Designing a minibinder against a Mut7-C RNase domain protein

The target was a Mut7-C RNase domain-containing protein from Methanomicrobiales.

Target sequence: MSPRSTEQSPRRFLTDRMLGTLTRYLRFMGYDTMSANSLSPGNTREDTLLLDIASKDDRILLTRDRELARRGGAQAVYIASEDVMEQVRQVAPASGSSSPGSG

Starting binder sequence: SDEEEFFRELERKASPEILRRVRRFLRRNMDLIRDEYRRGELSEEKFEKEVEQNADLIVFFLEERGIRIDKEKILRAVREIFRKVMQ

A model of the two together, with the target as the first chain:
Amino acid sequence: MSPRSTEQSPRRFLTDRMLGTLTRYLRFMGYDTMSANSLSPGNTREDTLLLDIASKDDRILLTRDRELARRGGAQAVYIASEDVMEQVRQVAPASGSSSPGSG
Amino acid sequence: SDEEEFFRELERKASPEILRRVRRFLRRNMDLIRDEYRRGELSEEKFEKEVEQNADLIVFFLEERGIRIDKEKILRAVREIFRKVMQ
């Protein structure tokens, strides 16, 4: 009997406020994903707060802000694509459809 | 209906947990589309994009679990579900 899910995905995420759709999709896929939308708006130090949360909670920060991603180093991933399925493929483990050897 | 046809096939091929997860996912996205519609922010283009993205994700999720359901059937079901908020 197979396990109910392929729980080889220990990754936990924190998404910035611009990634609402990606948040829902990652949660559907089974990833523990926290959203910056749960934080009070208007914090001028929100970038620093997000980095602190990601580090303390052992989450990968997903952000469309290139400088924030750079500040986060290994703890952050820059999300450039506007296509949510490309975003999912970028951060989910897997055999992506872009494998060069398919012939 | 297209919705019934999809969920009947899903129920035959998937566990109750997967069925519940897909239903919950679509309900939450339907709620979000309802909010956009009520604010006058839901164009025809945006509606169709949401339908396609939801269907693509469901296909991707199911195929990873060895479950195959025709994408066109999923598209029709998602569109039917989301259209309910426009009534």

Every structure and every effect on binding described here was computed rather than measured.

1. The first mutant combined p.Gln53Tyr and p.Leu57Phe in the binder's third helix. Gln53 had packed against target Tyr25 and Val84, and Leu57 against target Tyr25, Phe28, Met29 and Met85. In the starting design, the pair seemed very unfavorable to predicted binding. No reliable pose emerged, perhaps because two aromatic rings crowded this patch.

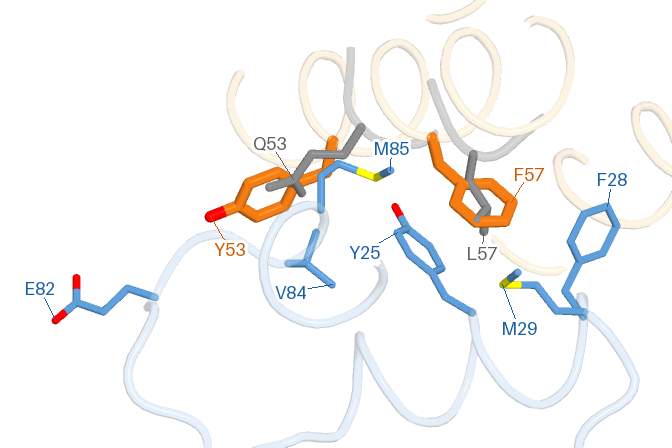
Mutations p.Gln53Tyr and p.Leu57Phe near target Tyr25, Phe28, Met29, Val84 and Met85, with old side chains gray, new ones orange and target residues blue. Throughout, dashed lines are the polar contacts of just the one model drawn; a bond that most other predictions lack is treated as absent in the text.

2. Next came p.Glu17Arg, at a second-helix position without steady target contact, and p.Asp56Ala, where the aspartate lay against target Met85. Following these mutations, the binder was predicted to bind more strongly, and both were kept. Arg17 also made no steady contact, while Ala56 still met Met85. Removing a charge beside that nonpolar side chain may have helped, though neither mutation was tested alone.

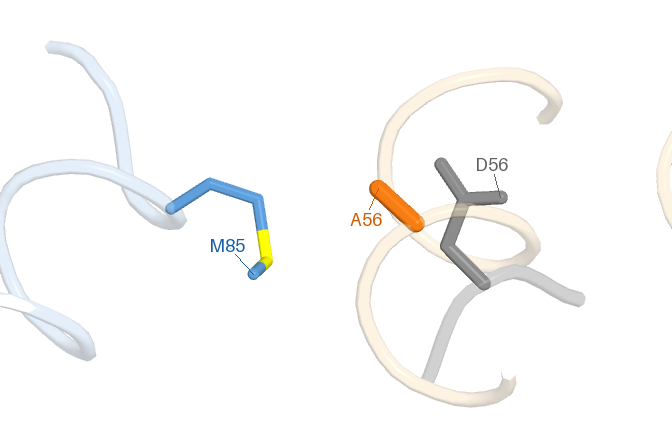
Mutation p.Asp56Ala beside target Met85.

3. This mutant carried p.Ala56Met, p.Leu57Asp and p.Glu64Ser. Ala56 had touched target Met85, Leu57 the hydrophobic patch of target Tyr25, Phe28, Met29, Met85 and Val88, and Glu64 had grazed target Met29 and loop residues 93–95. The set was worth a look because it severely impaired predicted binding. Its placement was uncertain, and burying aspartate in that patch was a likely cost.

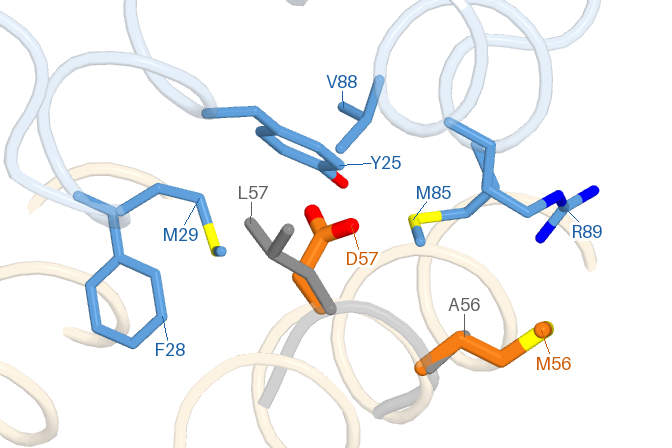
Mutations p.Ala56Met and p.Leu57Asp, overlaid on the earlier pose, near target Tyr25, Phe28, Met29, Met85 and Val88.

4. Here p.Asn29Met, p.Leu57Phe and p.Phe60Tyr were combined. Binder Asn29 had hydrogen-bonded to target Arg24, Leu57 had covered the patch, and Phe60 had touched target Met29, Met85 and Val88. Carrying them, the binder formed a much weaker predicted interaction than the best design so far. Tyr60 bonded to the backbone of target Ala92, but the Arg24 bond vanished, Phe57 lost target Val88, and Ala56 lost target Met85. These losses probably outweighed the gain.

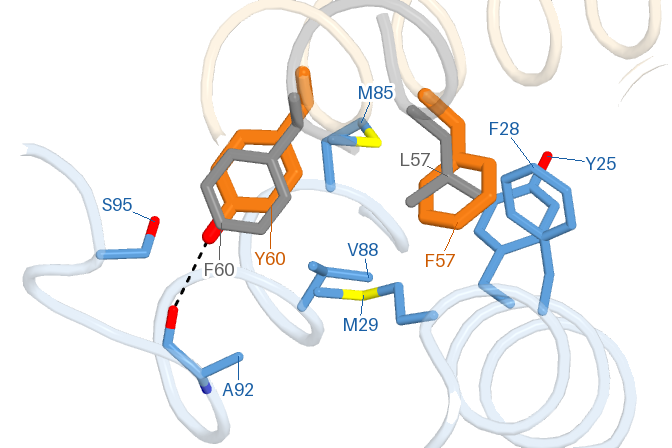
Mutations p.Leu57Phe and p.Phe60Tyr near target Tyr25, Phe28, Met29, Met85, Val88 and Ala92.

5. The mutations were p.Arg28Glu, p.Leu57Tyr and p.Glu64Val. Binder Arg28 had lain against target Arg24 and near target Arg27, both of like charge; Leu57 had occupied the patch and Glu64 its edge. The predicted verdict was strongly destabilizing for binding. The model found no dependable arrangement, again suggesting that a ring fitted poorly at 57.

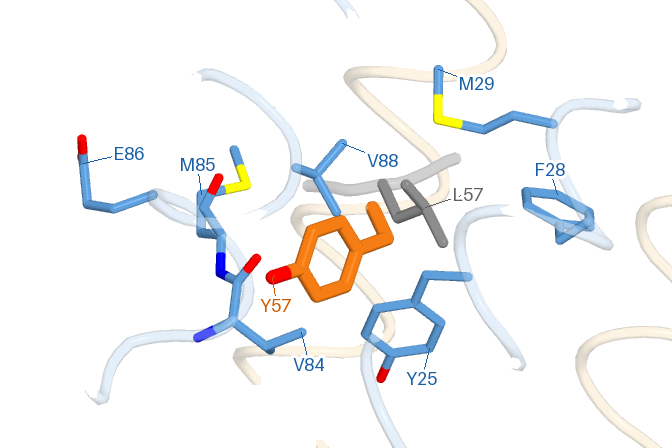
Mutation p.Leu57Tyr among target Tyr25, Phe28, Met29, Met85 and Val88.

6. In the second helix, p.Val22Arg and p.Leu32Ile replaced residues resting on target Phe28 and Arg24, respectively. Due to this pair, the predicted interaction was badly undermined, leaving no credible pose. A long, charged arginine may not have fitted where valine met the ring.

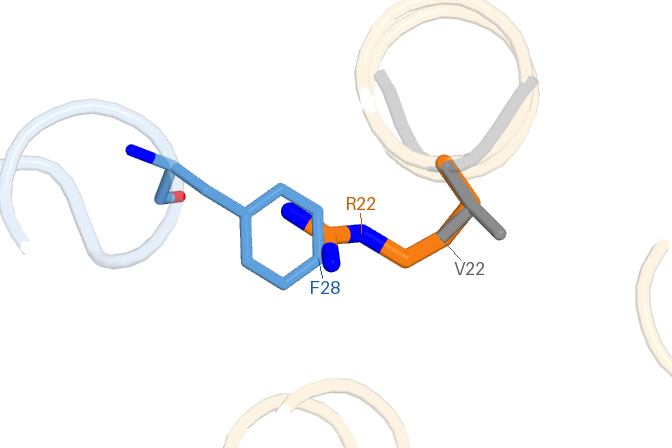
Mutation p.Val22Arg, overlaid on the earlier pose, beside target Phe28.

7. This mutant joined p.Leu57Met, in the patch, with p.Glu64Asp and p.Arg65His, where both old residues brushed target Met29. In the best design so far, the set seemed inconsequential for predicted binding and was not kept. Flexible Met57 retained all of leucine's partners, which may have sufficed. Asp64 still grazed Met29, His65 had no steady partner, and binder Arg21 and Gln53 stopped packing on target Phe28 and Tyr25, respectively.

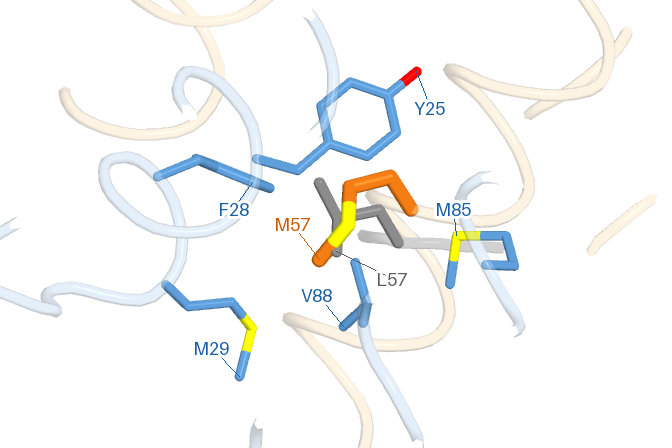
Mutation p.Leu57Met among target Tyr25, Phe28, Met29, Met85 and Val88.

8. Next, p.Leu57Val, p.Phe60Ile and p.Glu64Met altered two residues on the patch and one at its edge. Following them, the binder was expected to bind about as strongly as before, and none was retained. Val57 lost target Val88, and Ile60 touched only target Met29. In possible compensation, Met64 reached target Tyr31 and binder Arg21 bonded to the backbone of target Arg27.

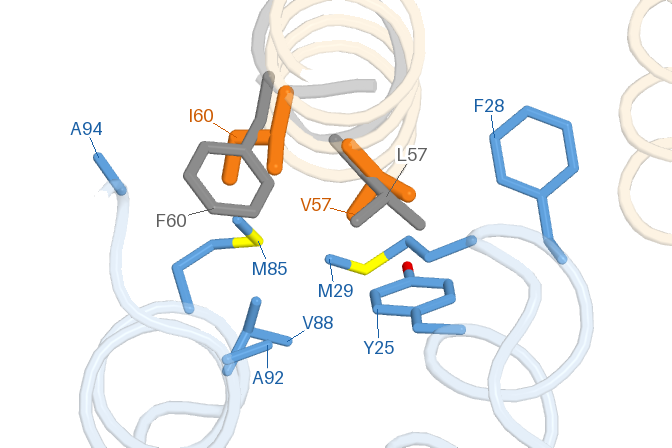
Mutations p.Leu57Val and p.Phe60Ile near target Tyr25, Phe28, Met29, Met85 and Val88.

9. This mutant combined p.Arg28Glu, p.Asn54Gly and p.Leu57Ile. Binder Arg28 had faced the two target arginines, Asn54 had skimmed target Tyr25, and Leu57 had filled the patch. The trio merited attention because it improved predicted binding, becoming the best design so far. Ile57 kept leucine's partners, the Gly54 backbone hydrogen-bonded to Tyr25, and Arg65 bonded to the backbone of target Met29. Glu28 made no steady contact, so any benefit there probably came from relieving repulsion.

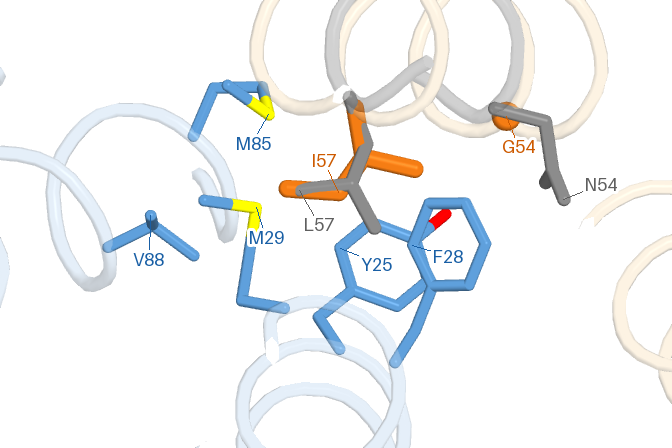
Mutations p.Asn54Gly and p.Leu57Ile near target Tyr25, Phe28, Met29, Met85 and Val88.

10. With p.Phe25Ile, p.Ile57Met and p.Arg65Leu, the changes fell on binder Phe25, which touched target Tyr25 and Phe28, on Ile57 in the patch, and on Arg65, bonded to target Met29. Carrying these, the binder had a far weaker predicted interaction and no trustworthy pose. Mutant 7 had tolerated Met57 and the loss of Arg65, so losing the ring at 25 was the leading suspect.

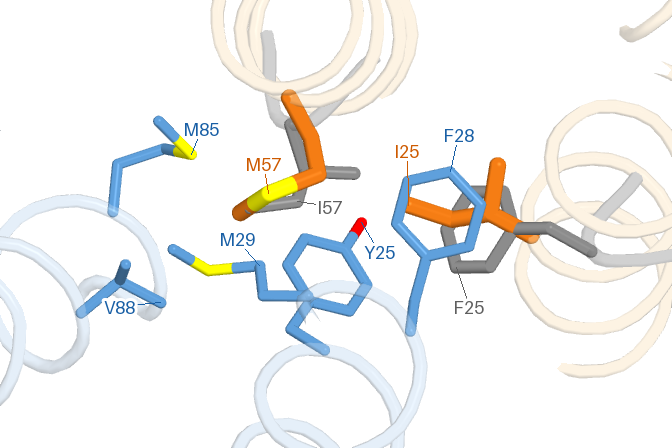
Mutations p.Phe25Ile and p.Ile57Met near target Tyr25, Phe28, Met29 and Met85.

11. The mutations were p.Arg21Gln, p.Gln53Phe and p.Ala56Leu. Arg21 had packed on target Phe28 and bonded to its backbone, Gln53 had touched target Tyr25 and Val84, and Ala56 target Met85. The computed verdict was sharply destabilizing for binding. The pose was unreliable, and either the shorter reach at 21 or the added bulk could have been responsible.

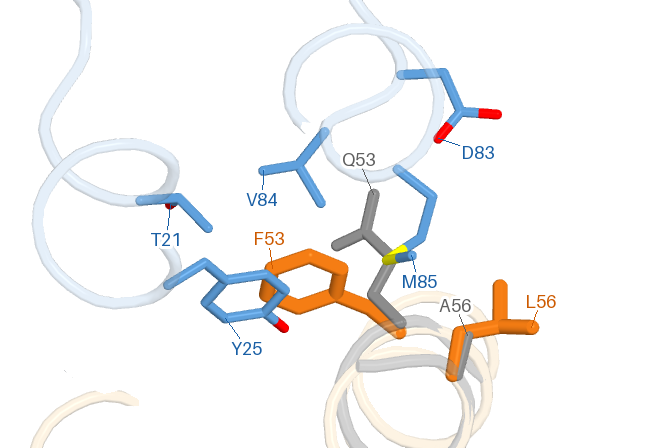
Mutations p.Gln53Phe and p.Ala56Leu, overlaid on the earlier pose, near target Tyr25, Val84 and Met85.

12. Here p.Gln53Ile and p.Ala56Phe revisited the residues beside target Tyr25, Val84 and Met85, while p.Glu64Leu replaced one touching target Ala94. Due to these mutations, the modelled interaction was greatly undermined. Ile53 gained target Met85, Phe56 gained target Val88 and Arg89, and Leu64 made only glancing contacts. Ile57, however, lost target Met29, Met85 and Val88, as though its bulkier neighbors had propped it away.

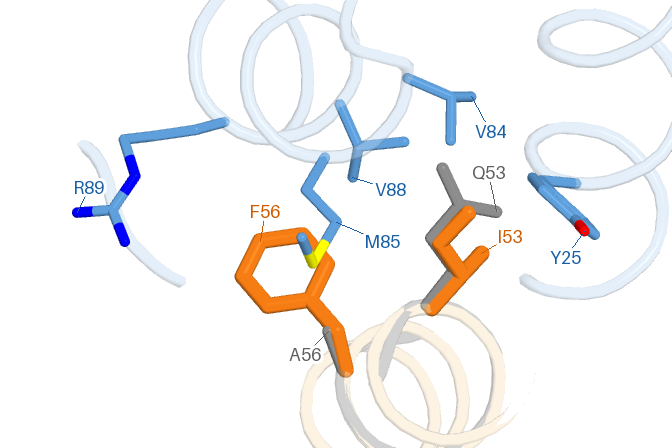
Mutations p.Gln53Ile and p.Ala56Phe, with the old binder overlaid on the new pose, near target Tyr25, Val84, Met85, Val88 and Arg89.

13. This mutant carried p.Asn29Ser, p.Ile58Thr and p.Phe60Leu. Binder Asn29 had bonded to target Arg24, Ile58 had touched target Phe28, and Phe60 target Met29, Met85, Val88 and Ala94. In the best design so far, the set seemed favorable to predicted binding and was carried forward. Ser29 kept the bond, Thr58 only skimmed Phe28, and Leu60 touched just Met29. The smaller residues may have let the helices settle, since Arg21 gained a bond to the target Arg27 backbone and Glu64 packed on target Met29.

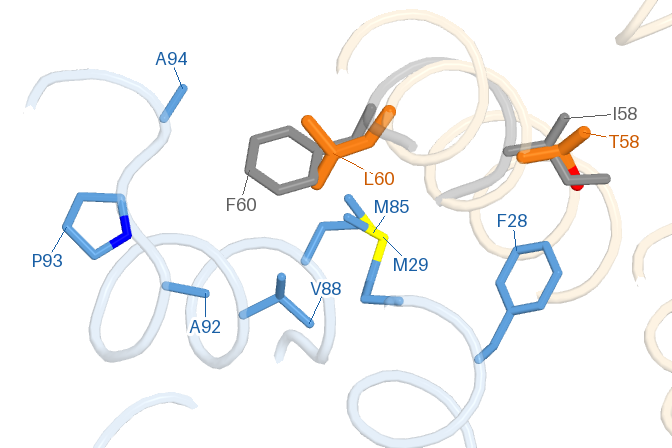
Mutations p.Ile58Thr and p.Phe60Leu near target Phe28, Met29, Met85, Val88 and Ala94.

14. Next, p.Ile57Leu restored the original residue in the patch, and p.Leu60Arg replaced a contact with target Met29. Following this pair, predicted binding was much weaker. Arg60 kept Met29, reached target Ala94 and bonded to the backbone of target Ala92 and Pro93. Yet Leu57 missed target Val88, and the contacts just gained by Arg21 and Glu64 disappeared, suggesting a shift in seating.

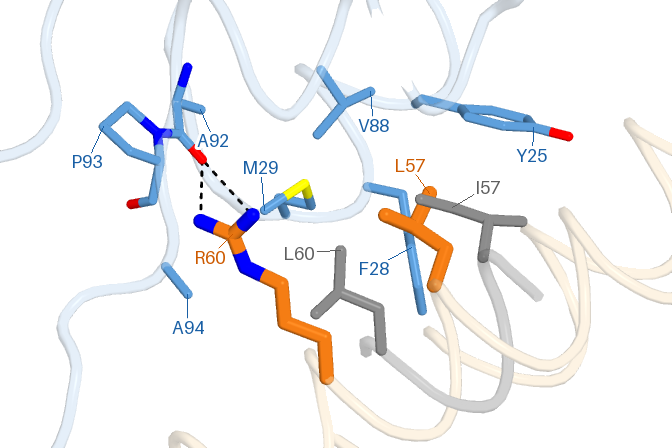
Mutations p.Ile57Leu and p.Leu60Arg near target Met29, Val88, Ala92, Pro93 and Ala94.

15. This mutant combined p.Gln53Leu, p.Ile57Phe and p.Phe61His. Gln53 had touched target Tyr25 and Val84, Ile57 the patch, and Phe61 target Phe28 and Met29. The set was instructive because it greatly impaired predicted binding. No convincing pose remained, plausibly because of the ring at 57 or the more polar side chain at 61.

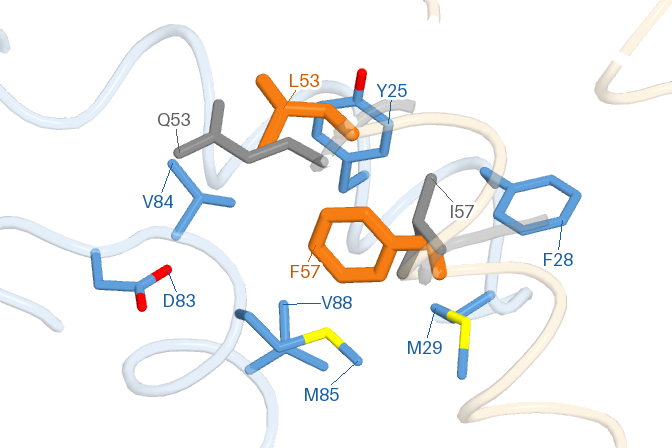
Mutations p.Gln53Leu and p.Ile57Phe near target Tyr25, Phe28, Met29, Val84 and Met85.

16. The mutations were p.Glu28Ala, p.Phe61Glu and p.Glu64Thr. Binder Glu28 had grazed target Arg24, Phe61 had touched target Phe28 and Met29, and Glu64 that same methionine. Carrying them, the binder formed a far weaker predicted interaction, with its position unresolved. Putting a charge against two hydrophobic residues was the likeliest cause.

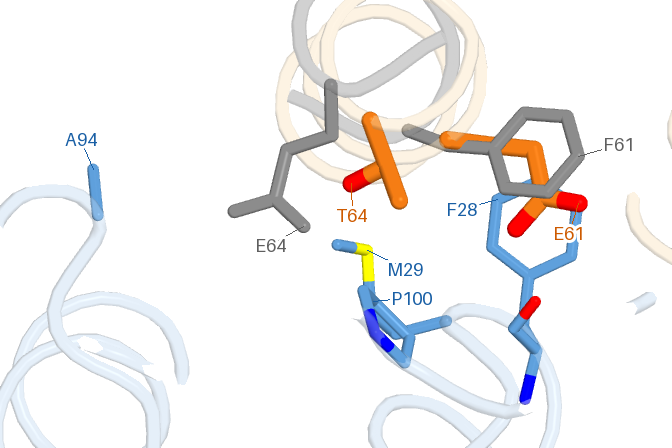
Mutations p.Phe61Glu and p.Glu64Thr, overlaid on the earlier pose, near target Phe28, Met29 and Ala94.

17. Here p.Arg21Lys, p.Ala56Val and p.Phe61Leu were tried. Arg21 had bonded to the backbone of target Arg27 and Phe28, Ala56 had touched target Met85, and Phe61 target Phe28 and Met29. The predicted verdict was heavily destabilizing for binding, without a reliable pose. Lysine kept the charge but lacked arginine's forked hydrogen-bonding group, though either other mutation could also have mattered.

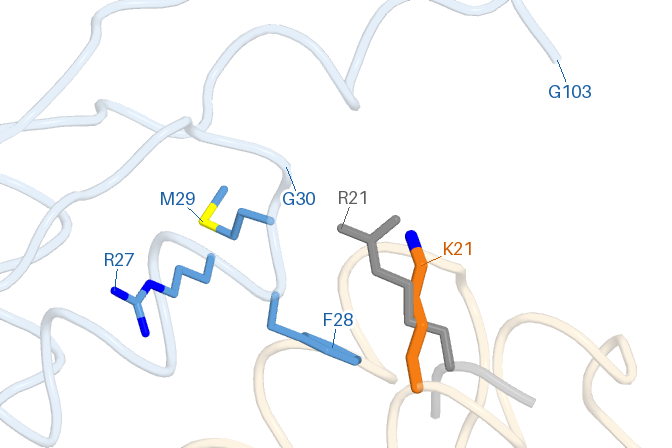
Mutation p.Arg21Lys near target Arg27, Phe28, Met29 and Gly30.

18. The pair p.Arg21Tyr and p.Ala56Ile again changed the residues meeting the target's Arg27–Phe28 backbone and Met85. Due to them, the predicted interaction was severely undermined, and the binder could not be placed with confidence. Tyrosine probably could not reproduce arginine's bonds, and isoleucine may have crowded Met85.

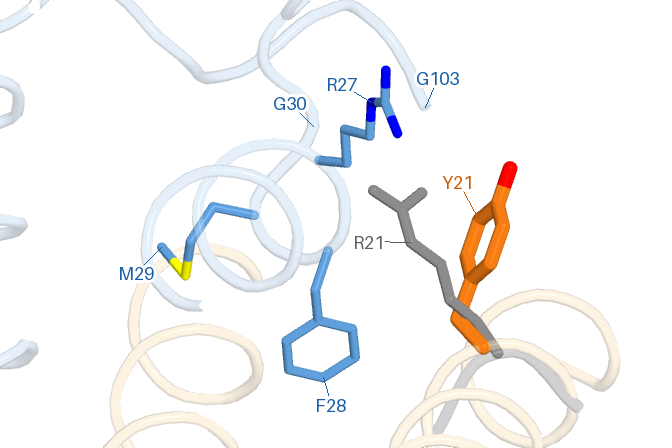
Mutation p.Arg21Tyr, overlaid on the earlier pose, near target Arg27, Phe28, Met29 and Gly30.

19. This mutant carried p.Gln53Phe, p.Leu60Arg and p.Arg65Gln. Gln53 had touched target Tyr25 and Val84, while Leu60 had packed on target Met29 and Arg65 had bonded to its backbone. In the best design so far, the set seemed very unfavorable to predicted binding. Phe53 added target Met85 and Arg60 bonded to the target Ala92 backbone, but Gln65 had no steady partner. As in mutant 14, Arg21 lost target Arg27 and Glu64 lost target Met29, hinting that Arg60 disturbed the fit.

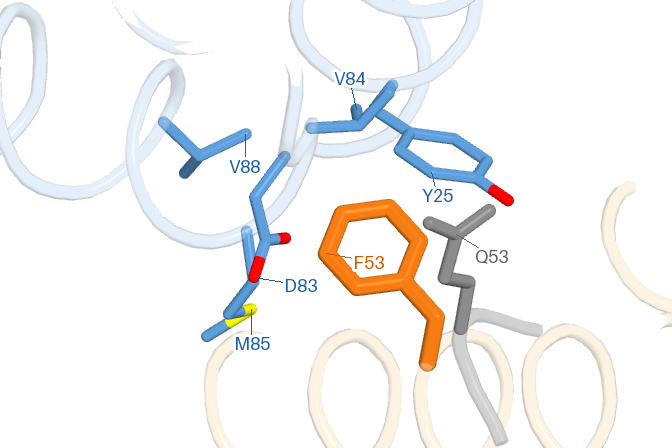
Mutation p.Gln53Phe near target Tyr25, Asp83, Val84, Met85 and Val88.

The best design overall was mutant 13, which included the mutations of mutants 2 and 9. It had a confidently modelled interface and far better predicted binding than the start.

Final binder sequence: SDEEEFFRELERKASPRILRRVRRFLRESMDLIRDEYRRGELSEEKFEKEVEQGAAITVLFLEERGIRIDKEKILRAVREIFRKVMQ

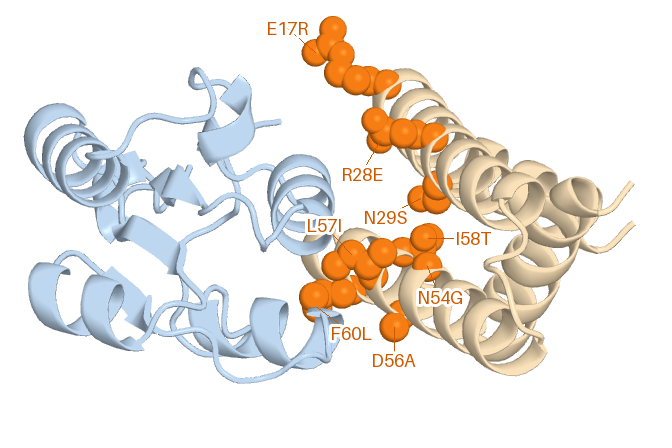
The final complex, with the target pale blue, the binder pale orange and side chains that differ from the start as orange spheres.

The predictions favored close hydrophobic packing on target Tyr25, Phe28, Met29, Met85 and Val88, although mutations always came in groups, so individual preferences remained inferences. Binder position 57 was central and suited an aliphatic residue, with isoleucine in the best design. Around it, the favored binder had Val22, Phe25 and Phe61 against target Phe28, a small alanine at 56, and leucine at 60 and glutamate at 64 against target Met29.

At the rim, the predictions favored binder Arg21 and Arg65 bonding to the target backbone, Gln53 beside target Tyr25 and Val84, Ser29 and Leu32 meeting target Arg24, and no positive charge at 28. They disfavored mutants with aromatics or aspartate at 57, larger hydrophobic residues at 53 or 56, arginine at 22 or 60, or any tested replacement of Arg21 or Phe61. Extra peripheral contacts did not pay in these models when the existing fit was disturbed.